Mutating a minibinder against a bacterial superoxide dismutase

The target is superoxide dismutase from a Solirubrobacterales bacterium.

Target sequence: MAGASVKVLAILRPRGASDVRAAIASHAVEELRALWQLYSQGTVREMYSPGGPGAILILETESPATAEALLEQLPLLANHVMALELIELRPFAALRMLFAEAGRD

Starting binder: MSEESRERVEEYIENHPILGQFMELYAESQFPFDMSDEEAEEAYQEDPELQEAALEFLIELIEEEEAAA

Predicted structure:
């Protein structure tokens, strides 16, 4: 059943340099309402600012495809103001490898 | 905005610090598109009317979530 979820890092960046702030401003309130819904529902777990236009989000969803589908409905992504990059986060593999292999060293 | 509502938002922010960022993002949306994030933050900190409007926005978010529960 749906006991398994994945942690996904989402990076939202402006698609272009010019007029991006005006485009963000025109969608800002709707974007914030949509982000708040995802956060309050527990889908978005953490949100960070990279120090300029954009956002870094940590999500927990059933799959990276689910995360993409939900995020693409956000006004800034749906209107192509921002671009989205998704990275599935898995347990740190180097440490897992060390514990598994160290027992045989 | 009432002092009671202000205190309520402050308690929510203690439990959900991201709401402070939401308040700042709302305020930034009210500035010209050429203003830098740093300039917008400084302007926000010196504009009590904008701060009140941003708090009212947060109250709306909180109330919508509570009504949906």
């Amino acid at each position: 059943m749906a006991g398994a979820s994945v942690k996904v890092l989402a990076i939202l960046r402006p698609r272009g340099a010019s007029d991006v702030r005006a485009a963000i401003a025109s969608h800002a309130v709707e974007e914030l309402r949509a982000l708040w819904q995802l956060y309050s529902q527990g889908t978005v777990r953490e949100m960070y600012s990279p120090g300029g236009p954009g956002a870094i989000l940590i999500l927990e969803t059933e799959s990276p495809a689910t995360a993409e589908a939900l995020l693409e409905q956000l006004p800034l992504l749906a209107n192509h103001v921002m671009a989205l990059e998704l990275i599935e986060l898995r347990p740190f593999a180097a440490l897992r490898m060390l514990f598994a292999e160290a027992g045989r060293d | 905005m009432s002092e009671e509502s202000r205190e309520r938002v402050e308690e929510y922010i203690e439990n959900h610090p991201i709401l402070g960022q939401f308040m700042e993002l709302y305020a930034e949306s009210q500035f010209p598109f050429d203003m830098s994030d740093e300039e917008a933050e400084e302007a926000y900190q010196e504009d009590p009317e904008l701060q009140e409007a941003a708090l009212e926005f947060l109250i709306e978010l909180i109330e919508e979530e509570e009504a949906a529960a």

Nothing was measured in a lab: all structures and outcomes here were computed by a prediction model.

Design 1 made L19Y, F33S, E60D and L61M in the starting binder, which served as the reference. If I had to sum up the prediction in a word, it'd be worse. Originally, the binder's Leu19 and Leu61 had rested against target Trp36, its Phe33 had touched target Arg21, and its Glu60 had formed a salt bridge with target Arg33. The shorter aspartate may have struggled to reach that arginine, but the variant could not be placed reliably, so the cause remained open.

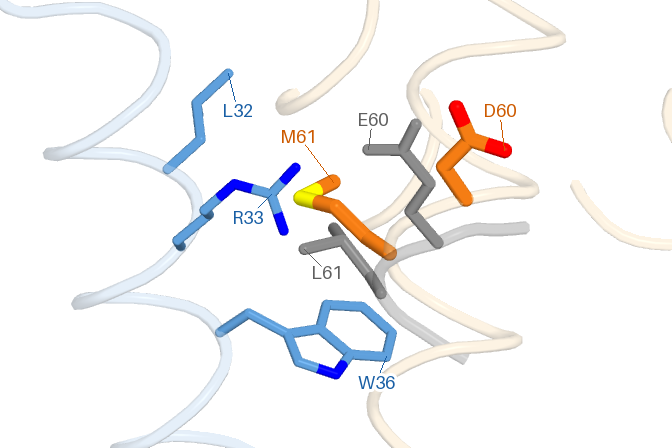
L61M and E60D near target Leu32, Arg33 and Trp36, with old side chains in gray, new ones in orange and target residues in blue. Each close-up shows one of several predicted models, with close polar atoms joined by dashes; the discussion ignores those that don't recur across predictions.

Design 2, with L19F and D37S, was predicted to bind less strongly than the reference, and its position on the target was uncertain. Binder Asp37 had only grazed target Gly51. Position 19 on the binder's second helix had now taken two different rings in place of leucine, which hinted at limited room beside target Trp36.

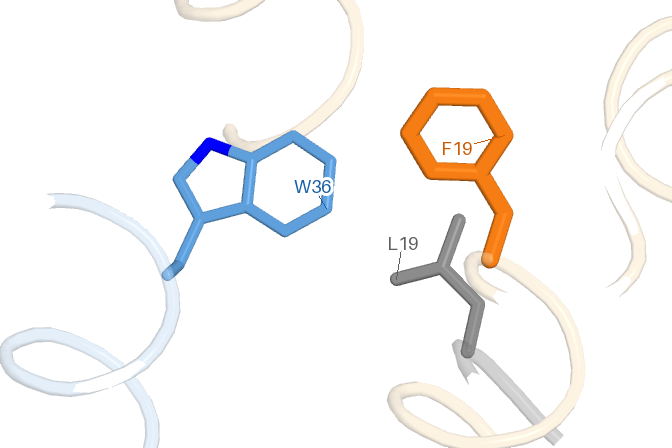
L19F beside target Trp36.

With F33L and L61Y, design 3 was expected to bind far more poorly. No dependable binding arrangement emerged. Leu61, on the binder's fourth helix, had lain against target Arg33 and Trp36 and made a backbone hydrogen bond with the latter. Tyrosine may have been too bulky there, though the smaller loop residue at binder position 33 could also have lost contact with target Arg21.

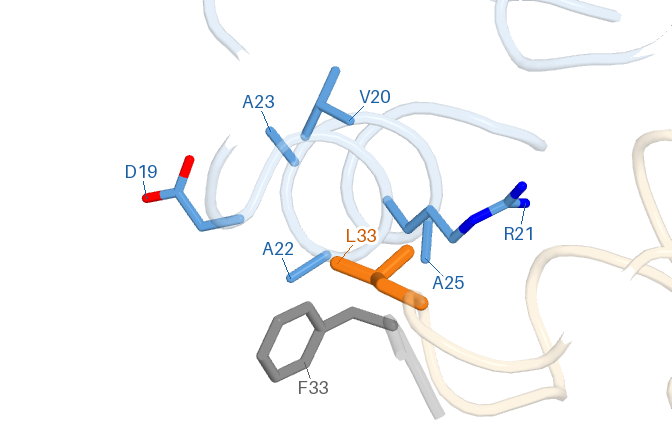
F33L near target Arg21 and Ala22, with the variant overlaid on the earlier design's pose.

The call for design 4, H16E and F57L, was that predicted binding fell sharply. Binder His16 had made no consistent contact, whereas binder Phe57 had covered target Val29 and Leu32. Leucine keeps the greasy character but lacks the ring's broad face, a plausible loss, although the model could not settle on a complex to show it.

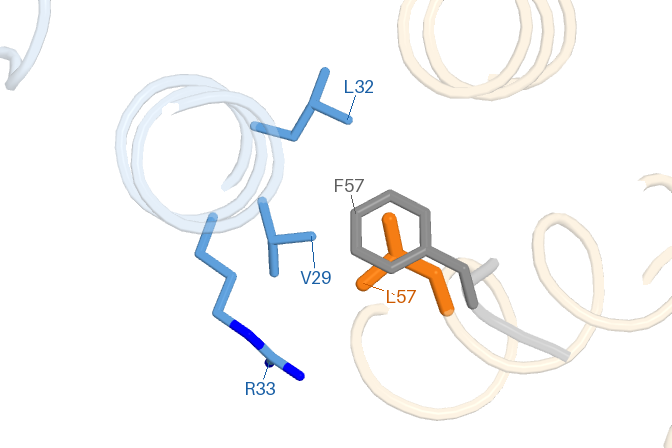
F57L near target Val29, Leu32 and Arg33.

Design 5 combined F22Y, L25N, F33Y and S36D, and the prediction was, in short, much worse. Binder Phe22 had nestled among target Leu32, Leu35, Trp36 and Met47, with binder Leu25 also touching Leu32. Polar groups are costly to bury in such an oily patch, which may explain why no convincing complex formed. The other mutations added a hydroxyl near target Arg21 and a charge at a loop position without regular contact.

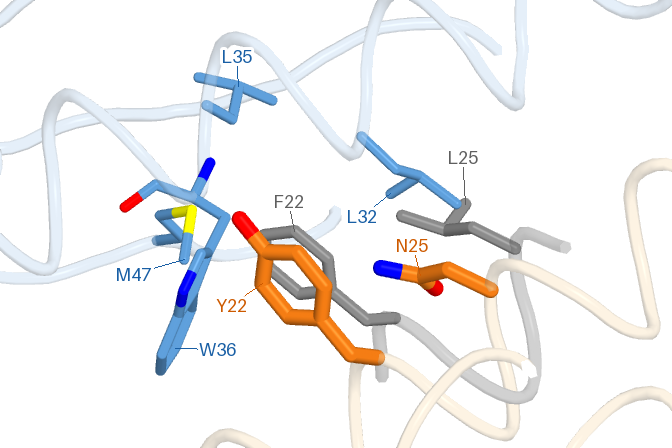
F22Y and L25N among target Leu32, Leu35, Trp36 and Met47.

Design 6, carrying L25A and E65Q, was predicted to bind more strongly than the reference. The binder's Ala25 still reached target Leu32, and its Gln65 lay against target Trp36 and Ser40 as the glutamate had. Those contacts did not explain the gain, although a neutral amide may sit more comfortably than a charge beside tryptophan. This became the reference.

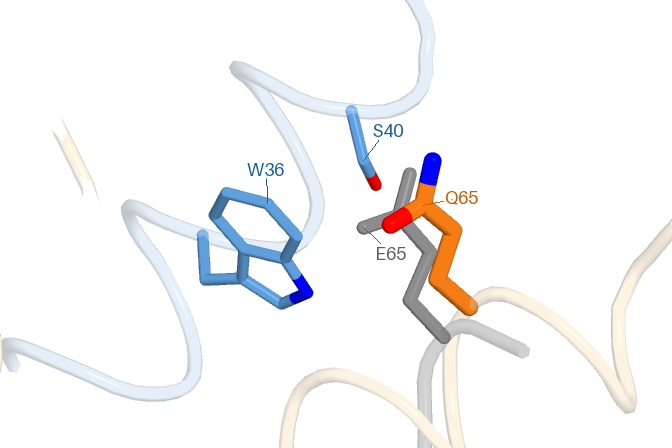
E65Q beside target Trp36 and Ser40.

Once A25P and S29P were made in design 7, binding was likely to be far poorer. Binder Ala25 had touched target Leu32, and binder Ser29 had skimmed target Ala28 and Val29. Both belong to the second helix, where proline cannot donate the usual backbone hydrogen bond. A distorted helix could explain why the model found no trustworthy fit.

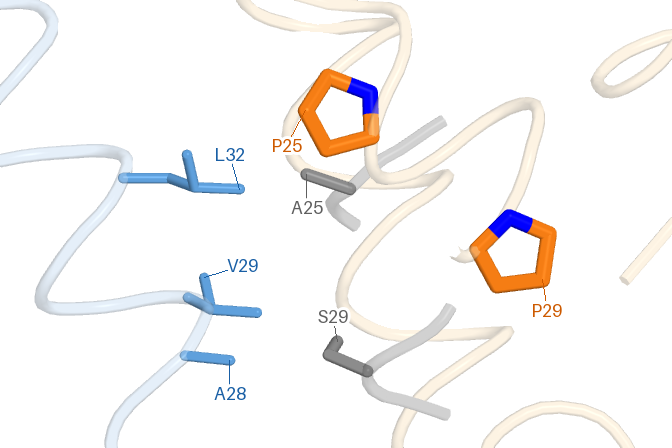
A25P and S29P near target Ala28, Val29 and Leu32.

For design 8, with L19V, M23R, E28M and F33P, predicted binding was up. The binder's Val19 touched target Tyr39 as well as Trp36. Its Pro33, in a loop, kept the phenylalanine's contacts with target Arg21 and Ala22, added target Ala25 and made a backbone hydrogen bond to Arg21. Proline may have stiffened that loop usefully. Binder Arg23 and Met28, like their predecessors, made no lasting contact.

Elsewhere, binder Ile18 reached target Glu46, and binder Gln21 touched target Met47 and hydrogen bonded to its backbone. Target Trp36 lost its hydrogen bond with binder Leu61 and its contact with binder Gln65. No single mutation could take the credit, and all four entered the reference.

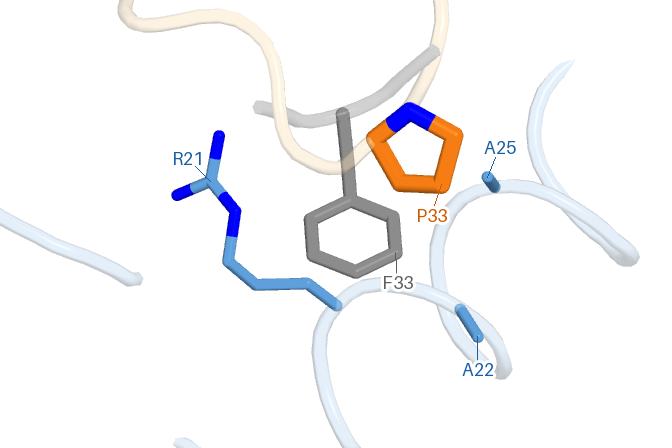
F33P beside target Arg21, Ala22 and Ala25.

Design 9 introduced P33S and F57L, and I'd sum up its prediction as far worse. It had no reliable placement. Serine probably loosened the binder loop that met target Arg21, while leucine again replaced the ring at binder position 57, which in this reference lay against target Leu32 and Arg33.

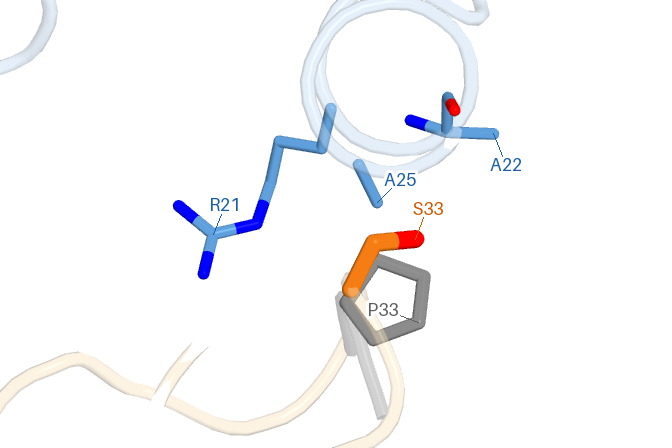
P33S near target Arg21, Ala22 and Ala25, with the variant overlaid on the earlier design's pose.

Design 10, with I18V and Y26A, was computed to bind much less strongly than the reference. The binder's Ile18 had spanned target Tyr39, Glu46 and Met47, and its Tyr26 had leaned on target Val29. Both mutations trimmed side chains on the second helix, perhaps leaving gaps, but the modelled complex was too uncertain to tell.

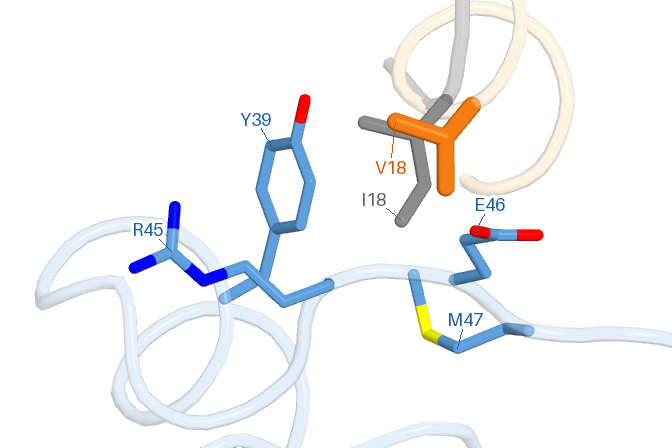
I18V near target Tyr39, Arg45, Glu46 and Met47.

Given Y12M and S29L, design 11 was expected to bind better. Met12, on the binder's first helix, reached target Trp36, where the tyrosine had made no stable contact. Binder Leu29 settled against target Ala28, which serine had only brushed. Added hydrophobic contact at both ends of the site probably helped. Binder Gln65 also regained target Trp36, while binder Gln21 stopped nestling against target Met47 and binder Pro33 drew away from target Ala22 and Ala25. This design became the reference.

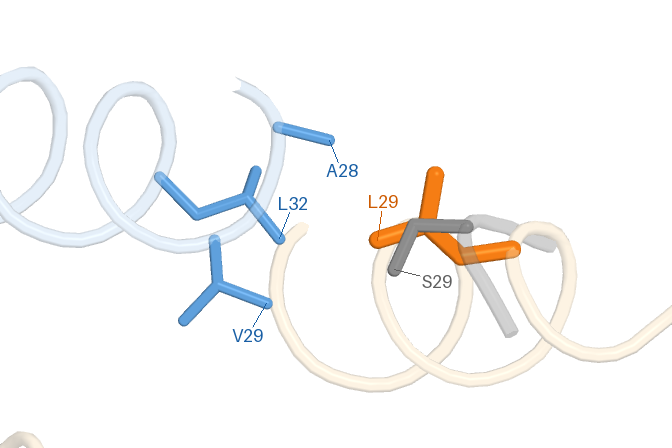
S29L near target Ala28, Val29 and Leu32.

The predicted call for design 12, S5L and A54G, was essentially flat. Neither binder position engaged the target before or after, which fit the result. Binder Gln21 regained its close contact with target Met47 and binder Gln65 lost its own with target Trp36. Design 11 stayed the reference.

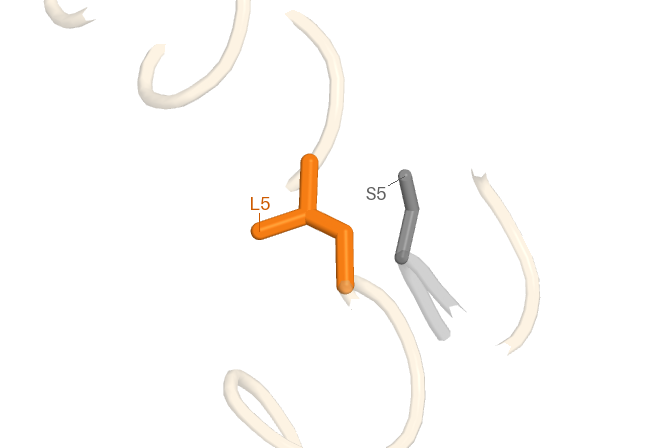
S5L, with no target residue close enough to be drawn.

Design 13 made F22I and L61I, and the computed verdict was far worse. Binder Phe22 had touched target Leu35, Trp36, Tyr39 and Met47, but isoleucine kept only Trp36 and Met47. Binder Ile61 retained leucine's partners, target Arg33 and Trp36. Gaining a hydrogen bond from binder His16 to target Tyr39 and a salt bridge from binder Glu60 to target Arg33 did not compensate. An underfilled pocket at position 22 seemed the likelier cause.

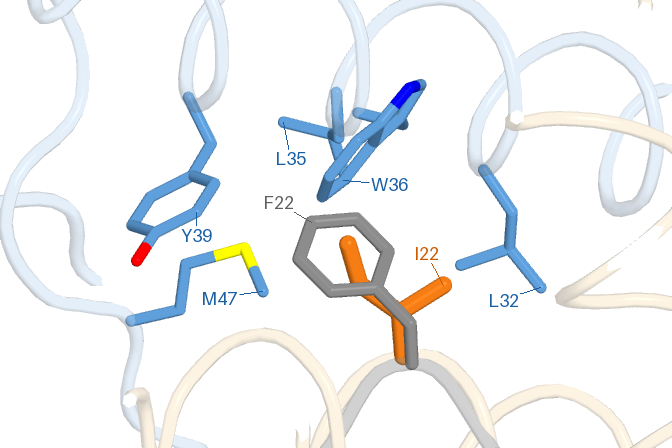
F22I among target Leu32, Leu35, Trp36, Tyr39 and Met47.

Design 14, bearing H16V, I18L, F22V and Q65N, was predicted to bind far more weakly than the reference, with no credible docking. Valine was smaller still in the pocket of binder Phe22, and leucine reshaped the neighboring Ile18. Asparagine shortened binder Gln65, which had touched target Trp36 and Gln37 and hydrogen bonded to target Ser40. Any of these could have mattered, probably more than losing binder His16's faint contact with target Tyr39.

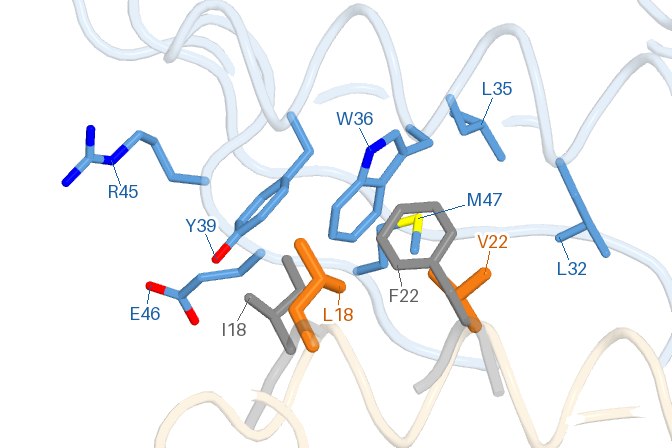
I18L and F22V near target Leu35, Trp36, Tyr39 and Met47.

With L50A and I62V in design 15, binding was likely to be better. Both mutations shrank side chains on the binder's fourth helix. Position 50 had no regular contact either way, and Val62 only grazed target Trp36, which isoleucine had pressed against. However, the binder's Tyr26 gained contact with target Leu32, its Phe57 with target Arg33 and its Leu58 with target Trp36. Less bulk may have let the helices settle more snugly. This became the reference.

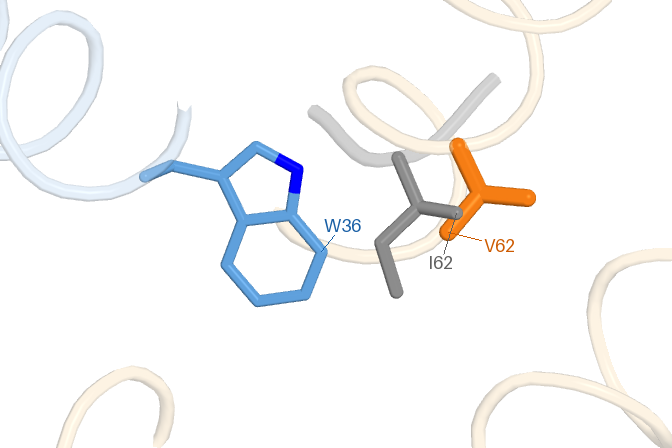
I62V beside target Trp36.

For design 16, I18Q and F57M, modelled binding was down steeply. Binder Gln18 kept isoleucine's partners and added a hydrogen bond to the backbone of target Met47, but binder Gln21 lost its bond to that backbone. Binder Met57 no longer held target Leu32 and Arg33, and binder Glu60 lost its salt bridge to Arg33. Although binder Leu29 picked up target Val29, the result again suggested that position 57 needed its ring.

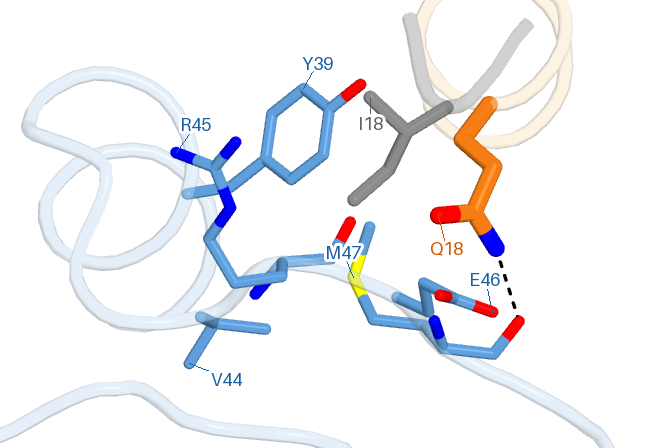
I18Q near target Tyr39, Glu46 and Met47.

Design 17 brought H16Q, I18M, A25L and E64D, and in a word its prediction was worse. The binder's Gln16 gained a hydrogen bond to target Tyr39, and its Met18 and Leu25 kept their predecessors' partners. Binder Asp64, however, scarcely reached target Arg33, with which glutamate had formed a salt bridge. That shortening may have contributed, as may binder Val19 losing target Tyr39, even though binder Val62 closed up on target Trp36.

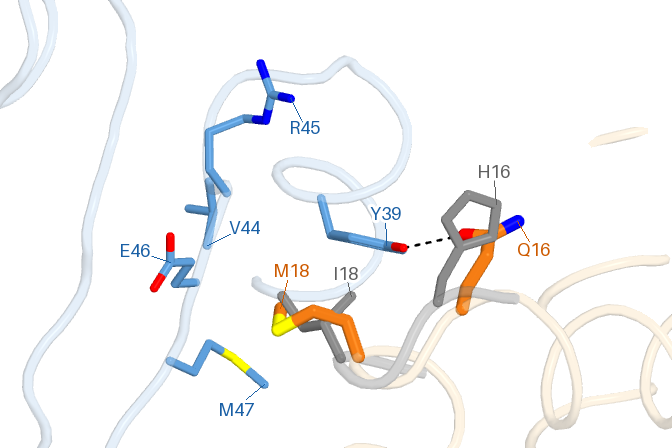
I18M and H16Q near target Tyr39, Glu46 and Met47.

Design 18, with F22K, A25V, D34N and L58V, was expected to bind much less strongly than the reference, and its placement was unresolved. Burying a lysine in the hydrophobic pocket of binder Phe22 was probably costly. The valines also altered the binder's contacts with target Leu32 and Trp36, while binder Asp34 had been only marginally near target Arg21.

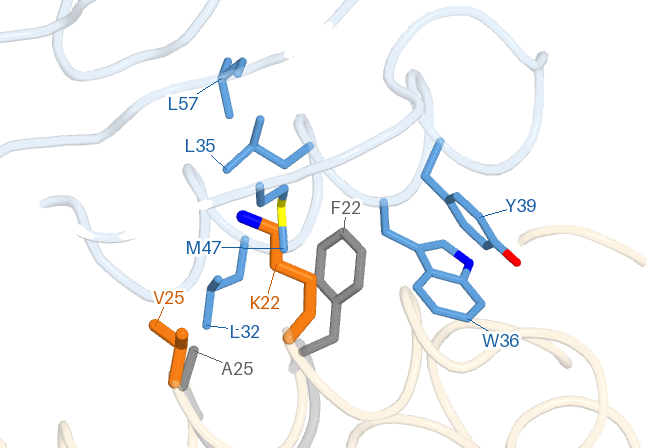
F22K and A25V near target Leu32, Leu35, Trp36, Tyr39 and Met47, with the variant overlaid on the earlier design's pose.

When design 19 took F22D and A25Y, predicted binding was far poorer. Aspartate put a short, charged side chain where the binder's ring had been, and tyrosine may have crowded target Leu32 where alanine had fitted. The model produced no firm complex to separate the two effects.

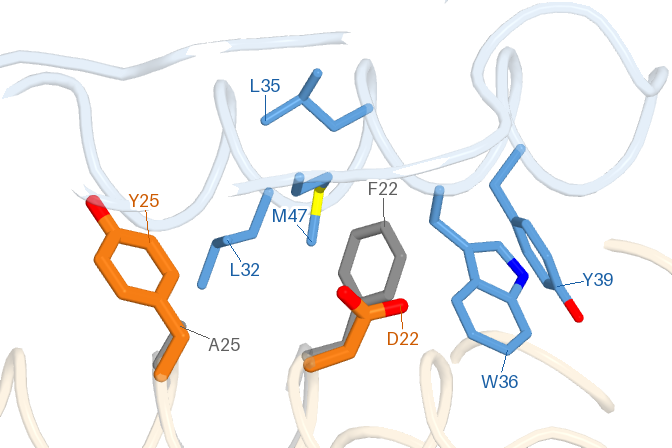
F22D and A25Y near target Leu32, Leu35, Trp36, Tyr39 and Met47, with the variant overlaid on the earlier design's pose.

The overall best was design 15, which had a confidently modelled interface and was predicted to bind far better than the start. It carried Y12M, L19V, M23R, L25A, E28M, S29L, F33P, L50A, I62V and E65Q.

Final binder: MSEESRERVEEMIENHPIVGQFREAYAMLQFPPDMSDEEAEEAYQEDPEAQEAALEFLIELVEEQEAAA

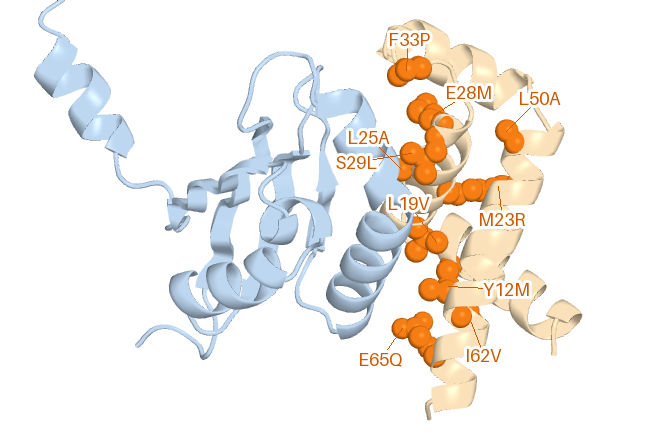
The final complex, with the target in pale blue, the binder in pale orange and side chains that differ from the start as orange spheres.

For this target, the predictions favored a hydrophobic core built on two binder phenylalanines: Phe22 against target Leu35, Trp36, Tyr39 and Met47, and Phe57 against target Leu32 and Arg33. Every design that replaced either was predicted to be far worse, though always alongside other mutations. They also favored surrounding target Trp36 with non-aromatic hydrophobic residues, namely binder Met12, Val19, Leu58 and Leu61. Binder Ile18 covered target Tyr39, Glu46 and Met47, a small Ala25 and an aromatic Tyr26 met target Leu32, and binder Leu29 met target Ala28.

At the rim, the predictions favored long polar side chains: binder Glu60 and Glu64 for salt bridges to target Arg33, binder Gln65 for hydrogen bonds to target Trp36 and Ser40, and binder Gln21 for the backbone of target Met47. Binder Pro33 suited the loop beside target Arg21. They argued against smaller or polar replacements for the two phenylalanines, rings at binder positions 19 and 61, shortened rim side chains, and prolines within the second helix.